Interviewer: The target is a DUF2007 domain-containing protein from Alphaproteobacteria: MALVCVETLFSPVEAEIARTRLEAAGIDALLFDAGIASLIGPGVSGIRLMVLAEDEASARRLLADPA

The starting antibody Fv, numbered sequentially along each chain, is: VH: EVQLVESGGGLVQPGGSLRLSCAASGFKFIIFDMNWVRQAPGKGLEWVGEIENFLLGYTTHYAESVKGRFTISRDDSKNSLYLQMNSLKTEDTAVYYCARTLHPNVKLSKSMLESGPWGQGTTVTVSS VL: DIVMTQTPLSLSVTPGQPASISCKSSQSLLDSFGRTLLNWVLQKPGQSPQRLIYEVSYRSSGVPDRFSGSGSGTDFTLKISRVEAEDVGVYYCMQSLEGLTFGQGTKLEIK

Modelled complex:
């Protein structure tokens, strides 16, 4: 079981919207901000929207279709 | 339901070794940091160490009192956390708990942010 | 290292009366998503610890609403509006920003 990045976002608001949109469709999703891990600070390297590998195709299709 | 079940405790002599296990179920183990916490008889809770999740490369951190003697590992395919304890001392006598945490740079929704269970613990006694 | 300081360390309360426990962290517990990673943990006699409150003020599932958490910056408070016999045990504040660090614990007893 692996995690894959389906999108990188630089707005915390847009990132949360995308995450909740996937969640509403039944796709487990998380936001990962590497800034803390790298001591660069929030949002500098972007916020990664991560899903399970088995959900990658479904997640990408949903994110490609604007509501 | 989220469950954590510790095992592998027992009686060992000072200088001995012991390996603890924590079996996890009911959640996506791979996305959480995992921790060992201990409680000596009649004392408060003491953090032993952590192993970070897959996204952070499984980096480990230890309390100073156990550095060099204890090693934390995990197997995400088996939803299992391990604690290898070497060079045991009498002050290592405690009940050992495993606990999950969500790393600060990861955000999940709602129900996965609720109470993480603590298992019943496994008792390690280091005595002559 | 983050140091968590709890007061009082012992509390004896008449049933039905309120109780209040303070916790102070040596530094901010704020993360990059705007969450403050302060938790309250209860260990009832003879039981494993259980988390009562996360992110300062959110009650874990099954925790009665007489328990409330509050705070800002580095100062946090757990309140029990009406203490019941089942509330006896040791209460710990716990930070989860960098590893896990616990306060010394507050033993709550019924008078």
């Amino acid at each position: 079981m692996a995690l894959v990045c389906v999108e990188t976002l630089f707005s915390p608001v847009e990132a949360e919207i995308a995450r909740t949109r996937l969640e509403a469709a039944g796709i487990d999703a998380l936001l990962f901000d590497a800034g803390i891990a790298s001591l660069i600070g929030p949002g500098v390297s972007g916020i990664r929207l991560m899903v399970l590998a088995e959900d990658e195709a479904s997640a990408r299709r949903l994110l490609a279709d604007p509501a | 339901e989220v469950q954590l079940v510790e095992s592998g405790g027992g009686l060992v002599q000072p200088g001995g070794s012991l390996r603890l296990s924590c079996a996890a179920s009911g959640f996506k183990f791979i996305i959480f940091d995992m921790n060992w916490v201990r409680q000596a008889p009649g004392k408060g809770l003491e953090w032993v160490g952590e192993i970070e999740n897959f996204l952070l490369g499984y980096t480990t951190h230890y309390a100073e009192s156990v550095k060099g003697r204890f090693t934390i590992s995990r197997d995400d395919s088996k939803n299992s956390l391990y604690l290898q304890m070497n060079s045991l001392k009498t002050e290592d006598t405690a009940v050992y708990y495993c606990a999950r945490t969500l790393h600060p740079n990861v955000k999940l929704s709602k129900s996965m942010l609720e109470s993480g269970p603590w298992g019943q613990g496994t008792t390690v006694t280091v005595s002559s | 290292d983050i140091v968590m300081t709890q007061t009082p360390l012992s509390l004896s309360v008449t049933p039905g009366q309120p109780a209040s426990i303070s916790c102070k962290s040596s530094q901010s517990l704020l993360d990059s998503f705007g969450r403050t990673l302060l938790n309250w943990v209860l260990q009832k006699p003879g039981q494993s610890p259980q988390r009562l409150i996360y992110e300062v003020s959110y009650r874990s599932s099954g925790v009665p609403d007489r328990f409330s958490g509050s705070g800002s910056g580095t100062d946090f408070t757990l309140k029990i509006s009406r203490v019941e016999a089942e509330d006896v045990g040791v209460y710990y504040c716990m930070q989860s920003l960098e590893g896990l660090t616990f306060g010394q614990g507050t033993k709550l007893e019924i008078k």

Designer: All the structures and binding effects we discuss are computed predictions, not laboratory measurements.

Interviewer: What does heavy Val106Pro do in CDR-H3?

Designer: It gives a predicted loss. Valine rests against target Leu30, whereas the proline variant cannot be placed reliably. Proline restricts the backbone, so it may disturb the neighbouring heavy residues 105 and 107, which form main-chain hydrogen bonds with the target.

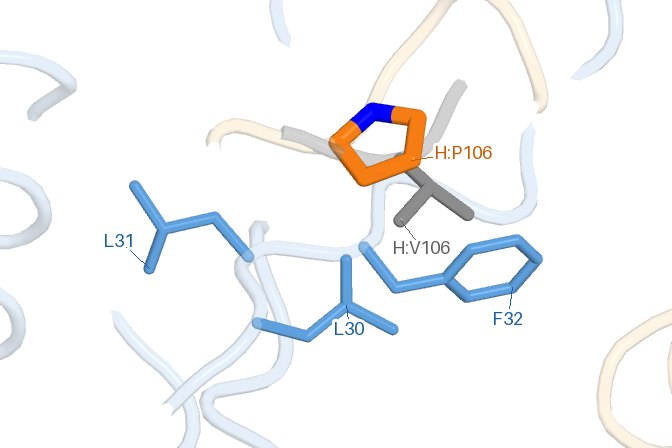
Heavy Val106Pro, with the old side chain gray, the new one orange, and target Leu30, Leu31 and Phe32 blue. Only one of the repeated predictions is pictured each time, with dashes for its possible hydrogen bonds; only those that persist from model to model count as bonds in the text.

Interviewer: How about heavy Lys28Arg, in CDR-H1?

Designer: Predicted binding is about the same. Arginine keeps the positive charge, the salt bridge to target Asp28 and the contact with target Leu52, though both it and heavy Ile30 lose touch with target Met1. Lysine stays.

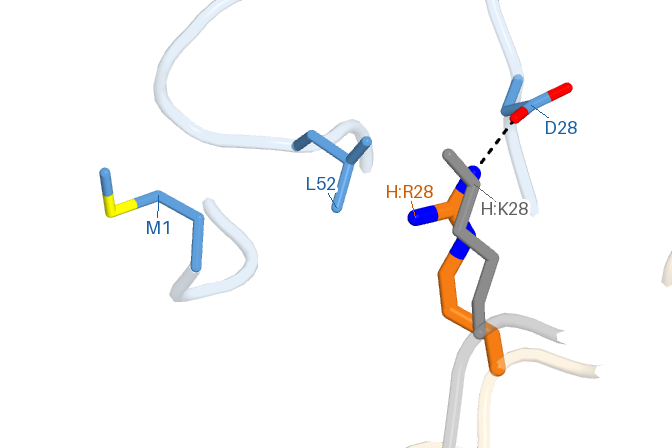
Heavy Lys28Arg beside target Met1, Asp28 and Leu52.

Interviewer: And light Ser32Phe, in CDR-L1?

Designer: The prediction hardly moves. Serine hydrogen-bonds to target Asp33 and touches target Pro42. The ring gives up that bond and spreads over target Asp33, Ile36, Pro42 and Gly43, while the heavy chain loses some packing. These changes may cancel, and serine remains.

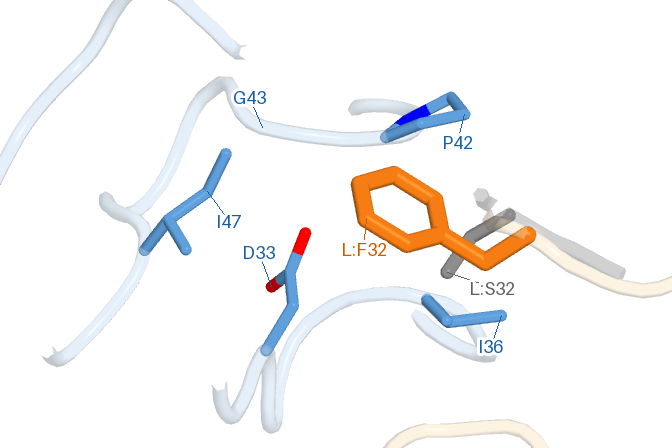
Light Ser32Phe with target Asp33, Ile36, Pro42 and Gly43.

Interviewer: What follows from heavy Phe54Ser, in CDR-H2?

Designer: A predicted gain, so it enters the parent sequence, the running best on which each round builds. Both residues only graze target Leu3, so the contacts don't explain the improvement.

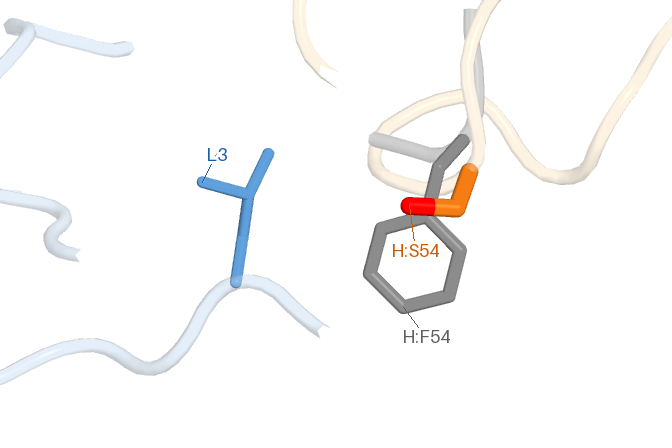
Heavy Phe54Ser near target Leu3.

Interviewer: Back in CDR-H3, how does heavy Asn105Phe fare?

Designer: It brings a predicted gain and is carried forward. The asparagine side chain's hydrogen bond to the backbone of target Asp33 goes, but the bond between the two backbones survives. Phenylalanine still meets target Phe32 and now reaches Ile36 and Ala37 on a target helix, a nonpolar patch that probably suits a ring better than an amide. Elsewhere, heavy Ile30 picks up target Leu3, and heavy Met112 picks up target Asp28.

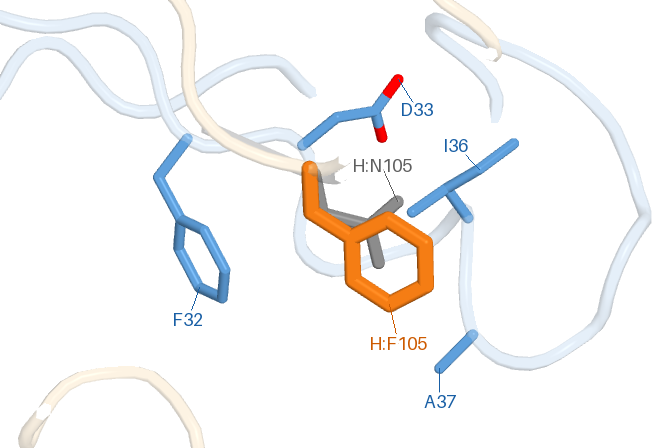
Heavy Asn105Phe with target Phe32, Asp33, Ile36 and Ala37.

Interviewer: What about heavy Phe105Val at that same position?

Designer: That is a predicted loss, so phenylalanine stays. Valine touches the same target residues, Phe32, Ile36 and Ala37, and keeps the backbone bond. Its smaller side chain may simply cover the patch less fully.

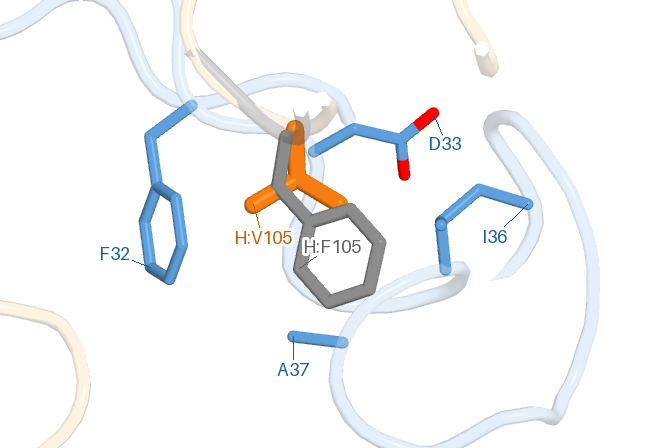
Heavy Phe105Val with target Phe32, Asp33, Ile36 and Ala37.

Interviewer: What happens with light Phe33Arg, in CDR-L1?

Designer: A large loss is predicted, and the mutation is dropped. Phenylalanine lies against target Leu31 and Asp33, while arginine yields no dependable model of the complex. A positive charge near an aspartate might look attractive, but the ring's packing seems to matter more.

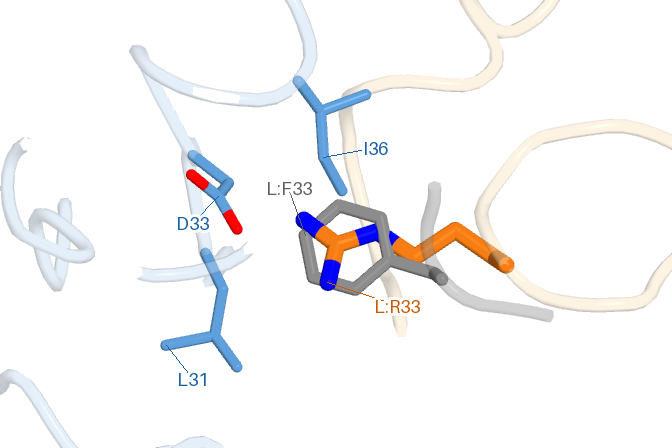
Light Phe33Arg near target Leu31, Asp33 and Ile36.

Interviewer: And heavy Leu108Val, in CDR-H3?

Designer: This round gives a predicted gain, and valine joins the parent sequence. Both side chains contact Leu30 on a target strand, and the hydrogen bond from heavy Ser109 to target Glu23 actually disappears. The shorter side chain may fit more comfortably, though the contacts alone don't show why.

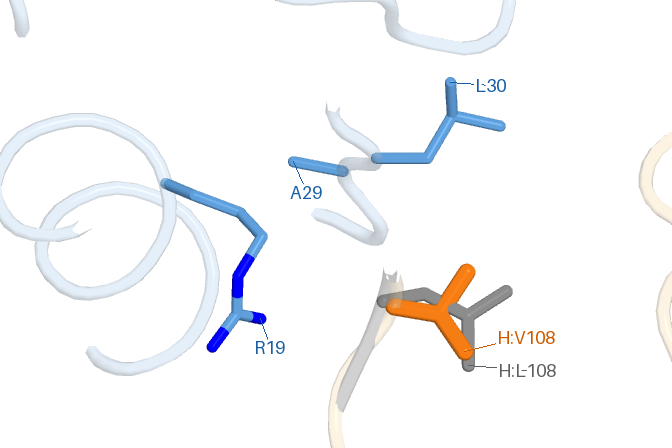
Heavy Leu108Val with target Arg19, Ala29 and Leu30.

Interviewer: Where does heavy Val108Trp lead?

Designer: To a large predicted loss, so valine is retained. Tryptophan still reaches target Leu30, but heavy Met112 comes away from target Asp28. The bulky ring plausibly pushes the loop out of position.

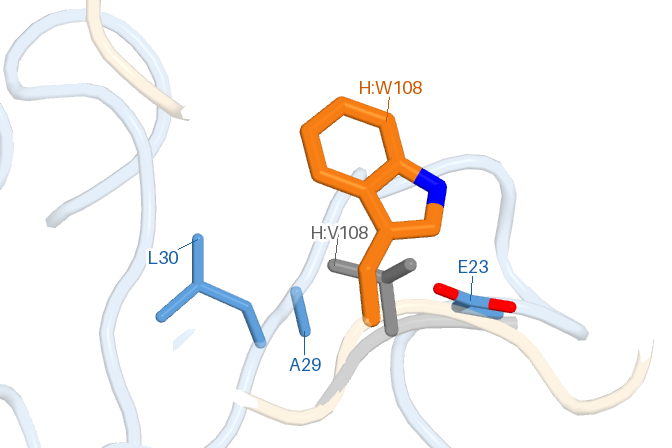
Heavy Val108Trp with target Glu23, Ala29 and Leu30.

Interviewer: One residue along, what does heavy Ser109Ala do?

Designer: It leaves predicted binding roughly level. In this parent sequence, serine only brushes target Arg19 and Glu23, and alanine settles against that glutamate. The hydroxyl appears dispensable, but with no advantage to alanine, serine stays.

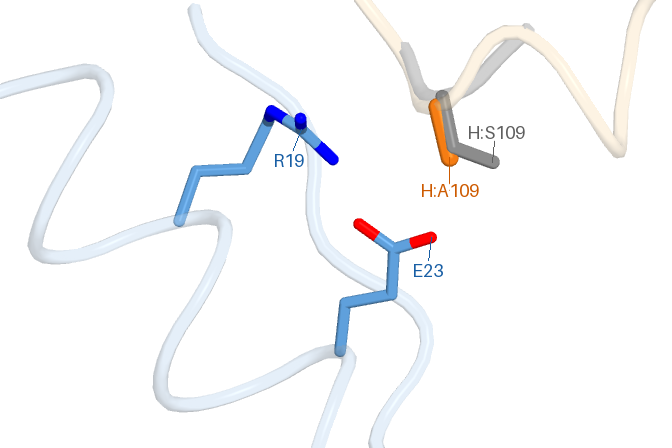
Heavy Ser109Ala beside target Arg19 and Glu23.

Interviewer: How does heavy Val108Gln compare with the parent sequence?

Designer: The predicted loss is large, and valine stays. Glutamine keeps contact with target Leu30 and adds a hydrogen bond to the backbone of target Ala29. However, heavy Leu55 loses target Met50, and heavy Met112 loses target Asp28. Taken with leucine and tryptophan, this suggests the site prefers something compact and nonpolar, even over an extra hydrogen bond.

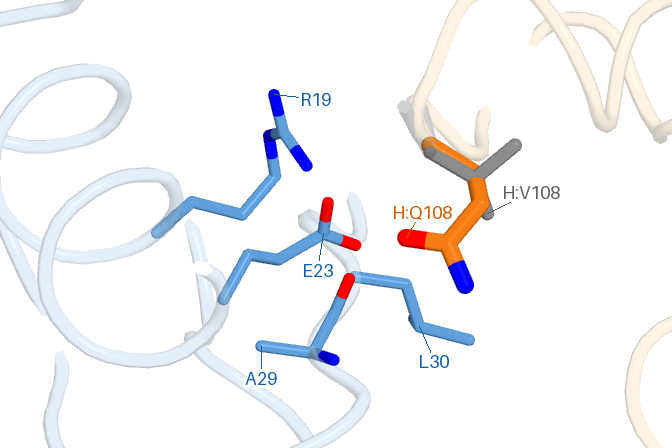
Heavy Val108Gln with target Arg19, Glu23, Ala29 and Leu30.

Interviewer: Further along CDR-H3, what about heavy Met112His?

Designer: No real change is predicted. Methionine leans on Asp28 in a target loop, and histidine hydrogen-bonds to it instead. The exchange looks even, so methionine remains.

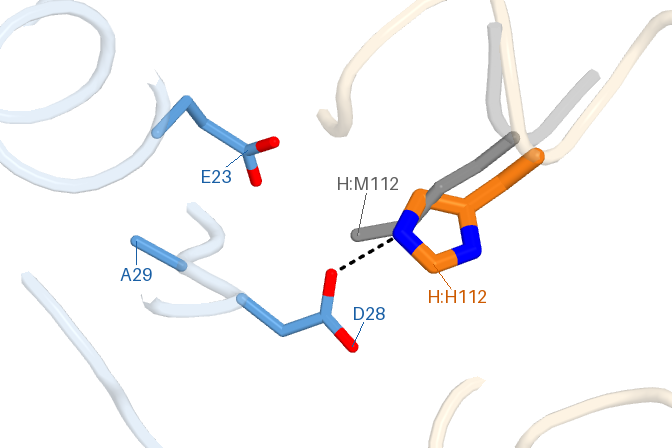
Heavy Met112His near target Glu23, Asp28 and Ala29.

Interviewer: And heavy Met112Tyr?

Designer: It also comes out neutral in the prediction and isn't kept. Tyrosine touches and hydrogen-bonds to both target Glu23 and Asp28, where methionine meets only the aspartate. Bonds to acidic groups may earn little here because they replace good bonds to water.

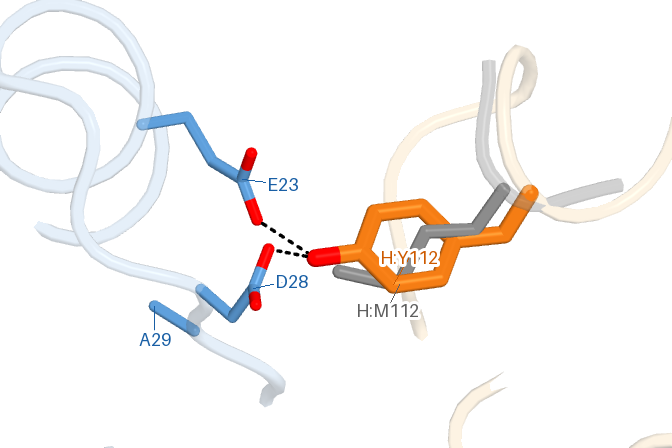
Heavy Met112Tyr near target Glu23, Asp28 and Ala29.

Interviewer: Returning to CDR-L1, what does light Phe33Ile give?

Designer: A large predicted loss, so phenylalanine is retained. Packing against target Leu31 and Asp33 vanishes, leaving isoleucine just skimming target Ile36. Light Ser32 also loses its hydrogen bond to target Asp33, although heavy Lys28 gains packing with target Asp28. Since arginine fares badly too, the position seems to need the flat aromatic ring, and being nonpolar is not enough.

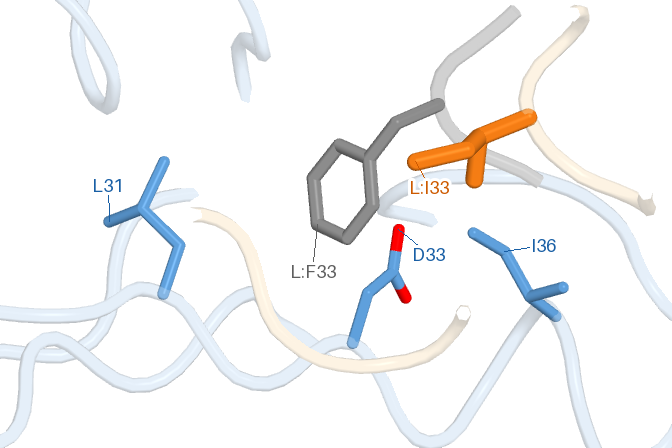
Light Phe33Ile near target Leu31, Asp33 and Ile36.

Interviewer: What is the effect of heavy Ile31Tyr, in CDR-H1?

Designer: Predicted binding holds steady, and isoleucine stays. Isoleucine touches only target Leu30. Tyrosine adds target Leu3, Asp28 and Leu52, with a hydrogen bond to that aspartate's backbone, and heavy Lys28 and Leu55 gain packing too. It is unclear why the wider footprint brings no benefit.

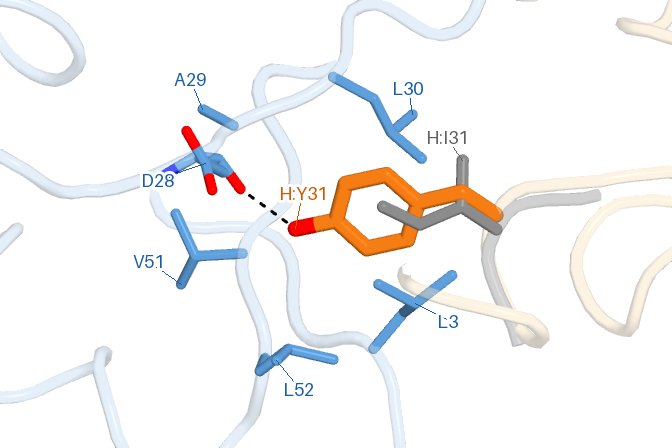
Heavy Ile31Tyr with target Leu3, Asp28, Leu30 and Leu52.

Interviewer: How does heavy Val106Leu turn out, in CDR-H3?

Designer: It is essentially a predicted tie, so valine remains. The contact moves from target Leu30 to target Phe32, one nonpolar strand residue for another. Alongside the proline result, this suggests that an ordinary backbone matters more here than the exact side-chain shape.

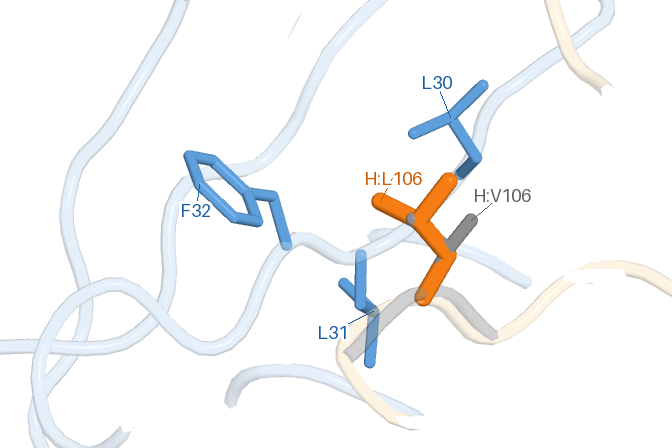
Heavy Val106Leu with target Leu30, Leu31 and Phe32.

Interviewer: And heavy Lys28Ile, in CDR-H1?

Designer: The prediction shows little difference, and lysine is kept. Isoleucine gives up the salt bridge but sits against target Asp28 and Leu52. Meanwhile heavy Leu55 loses target Met50, and heavy Val108 loses target Leu30. With arginine and isoleucine both tolerated, the charge appears optional.

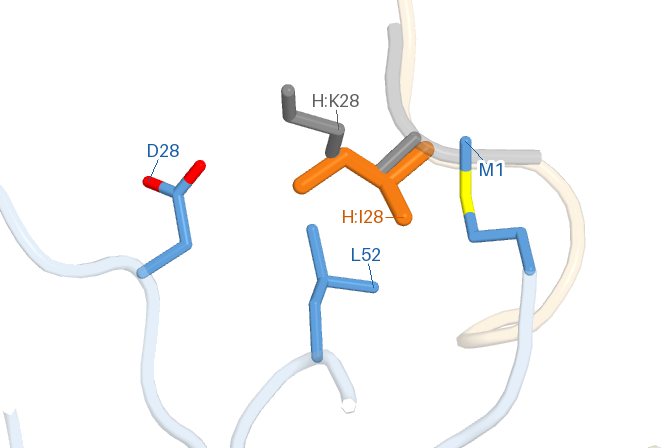
Heavy Lys28Ile beside target Met1, Asp28 and Leu52.

Interviewer: Which design ranks best overall?

Designer: The one carrying heavy Phe54Ser + Asn105Phe + Leu108Val, with the light chain unchanged. It shows a large predicted gain over the start, and its interface is modelled with confidence. Its sequence is: VH: EVQLVESGGGLVQPGGSLRLSCAASGFKFIIFDMNWVRQAPGKGLEWVGEIENSLLGYTTHYAESVKGRFTISRDDSKNSLYLQMNSLKTEDTAVYYCARTLHPFVKVSKSMLESGPWGQGTTVTVSS VL: DIVMTQTPLSLSVTPGQPASISCKSSQSLLDSFGRTLLNWVLQKPGQSPQRLIYEVSYRSSGVPDRFSGSGSGTDFTLKISRVEAEDVGVYYCMQSLEGLTFGQGTKLEIK

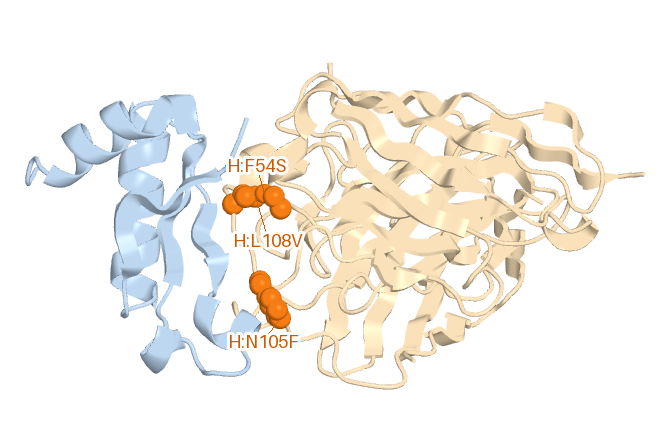
The whole final complex, with the target pale blue, the binder pale orange, and side chains that differ from the start as orange spheres.

Interviewer: So what does this target want from a binder?

Designer: The predictions favor a CDR-H3 that pairs with the target's strand, with backbone hydrogen bonds from heavy 105 to target Asp33 and from heavy 107 to target Leu31. Around that pairing, they favor phenylalanine at heavy 105 over target Phe32, Ile36 and Ala37, a compact valine at heavy 108 on target Leu30, and phenylalanine at light 33 against target Leu31 and Asp33. Serine is preferred to phenylalanine at heavy 54.

Heavy Lys107 also forms a salt bridge with target Glu16, heavy Leu55 and Leu56 cover target Phe32, and heavy Ile30 meets the target's first residues, although no mutation tests their importance. Heavy 28, 31, 109 and 112 and light 32 tolerate the substitutions tried, and extra contacts there bring no predicted gain. The predictions argue against proline at heavy 106, shrinking heavy 105 to valine, bulky or polar side chains at heavy 108, and removing the ring at light 33.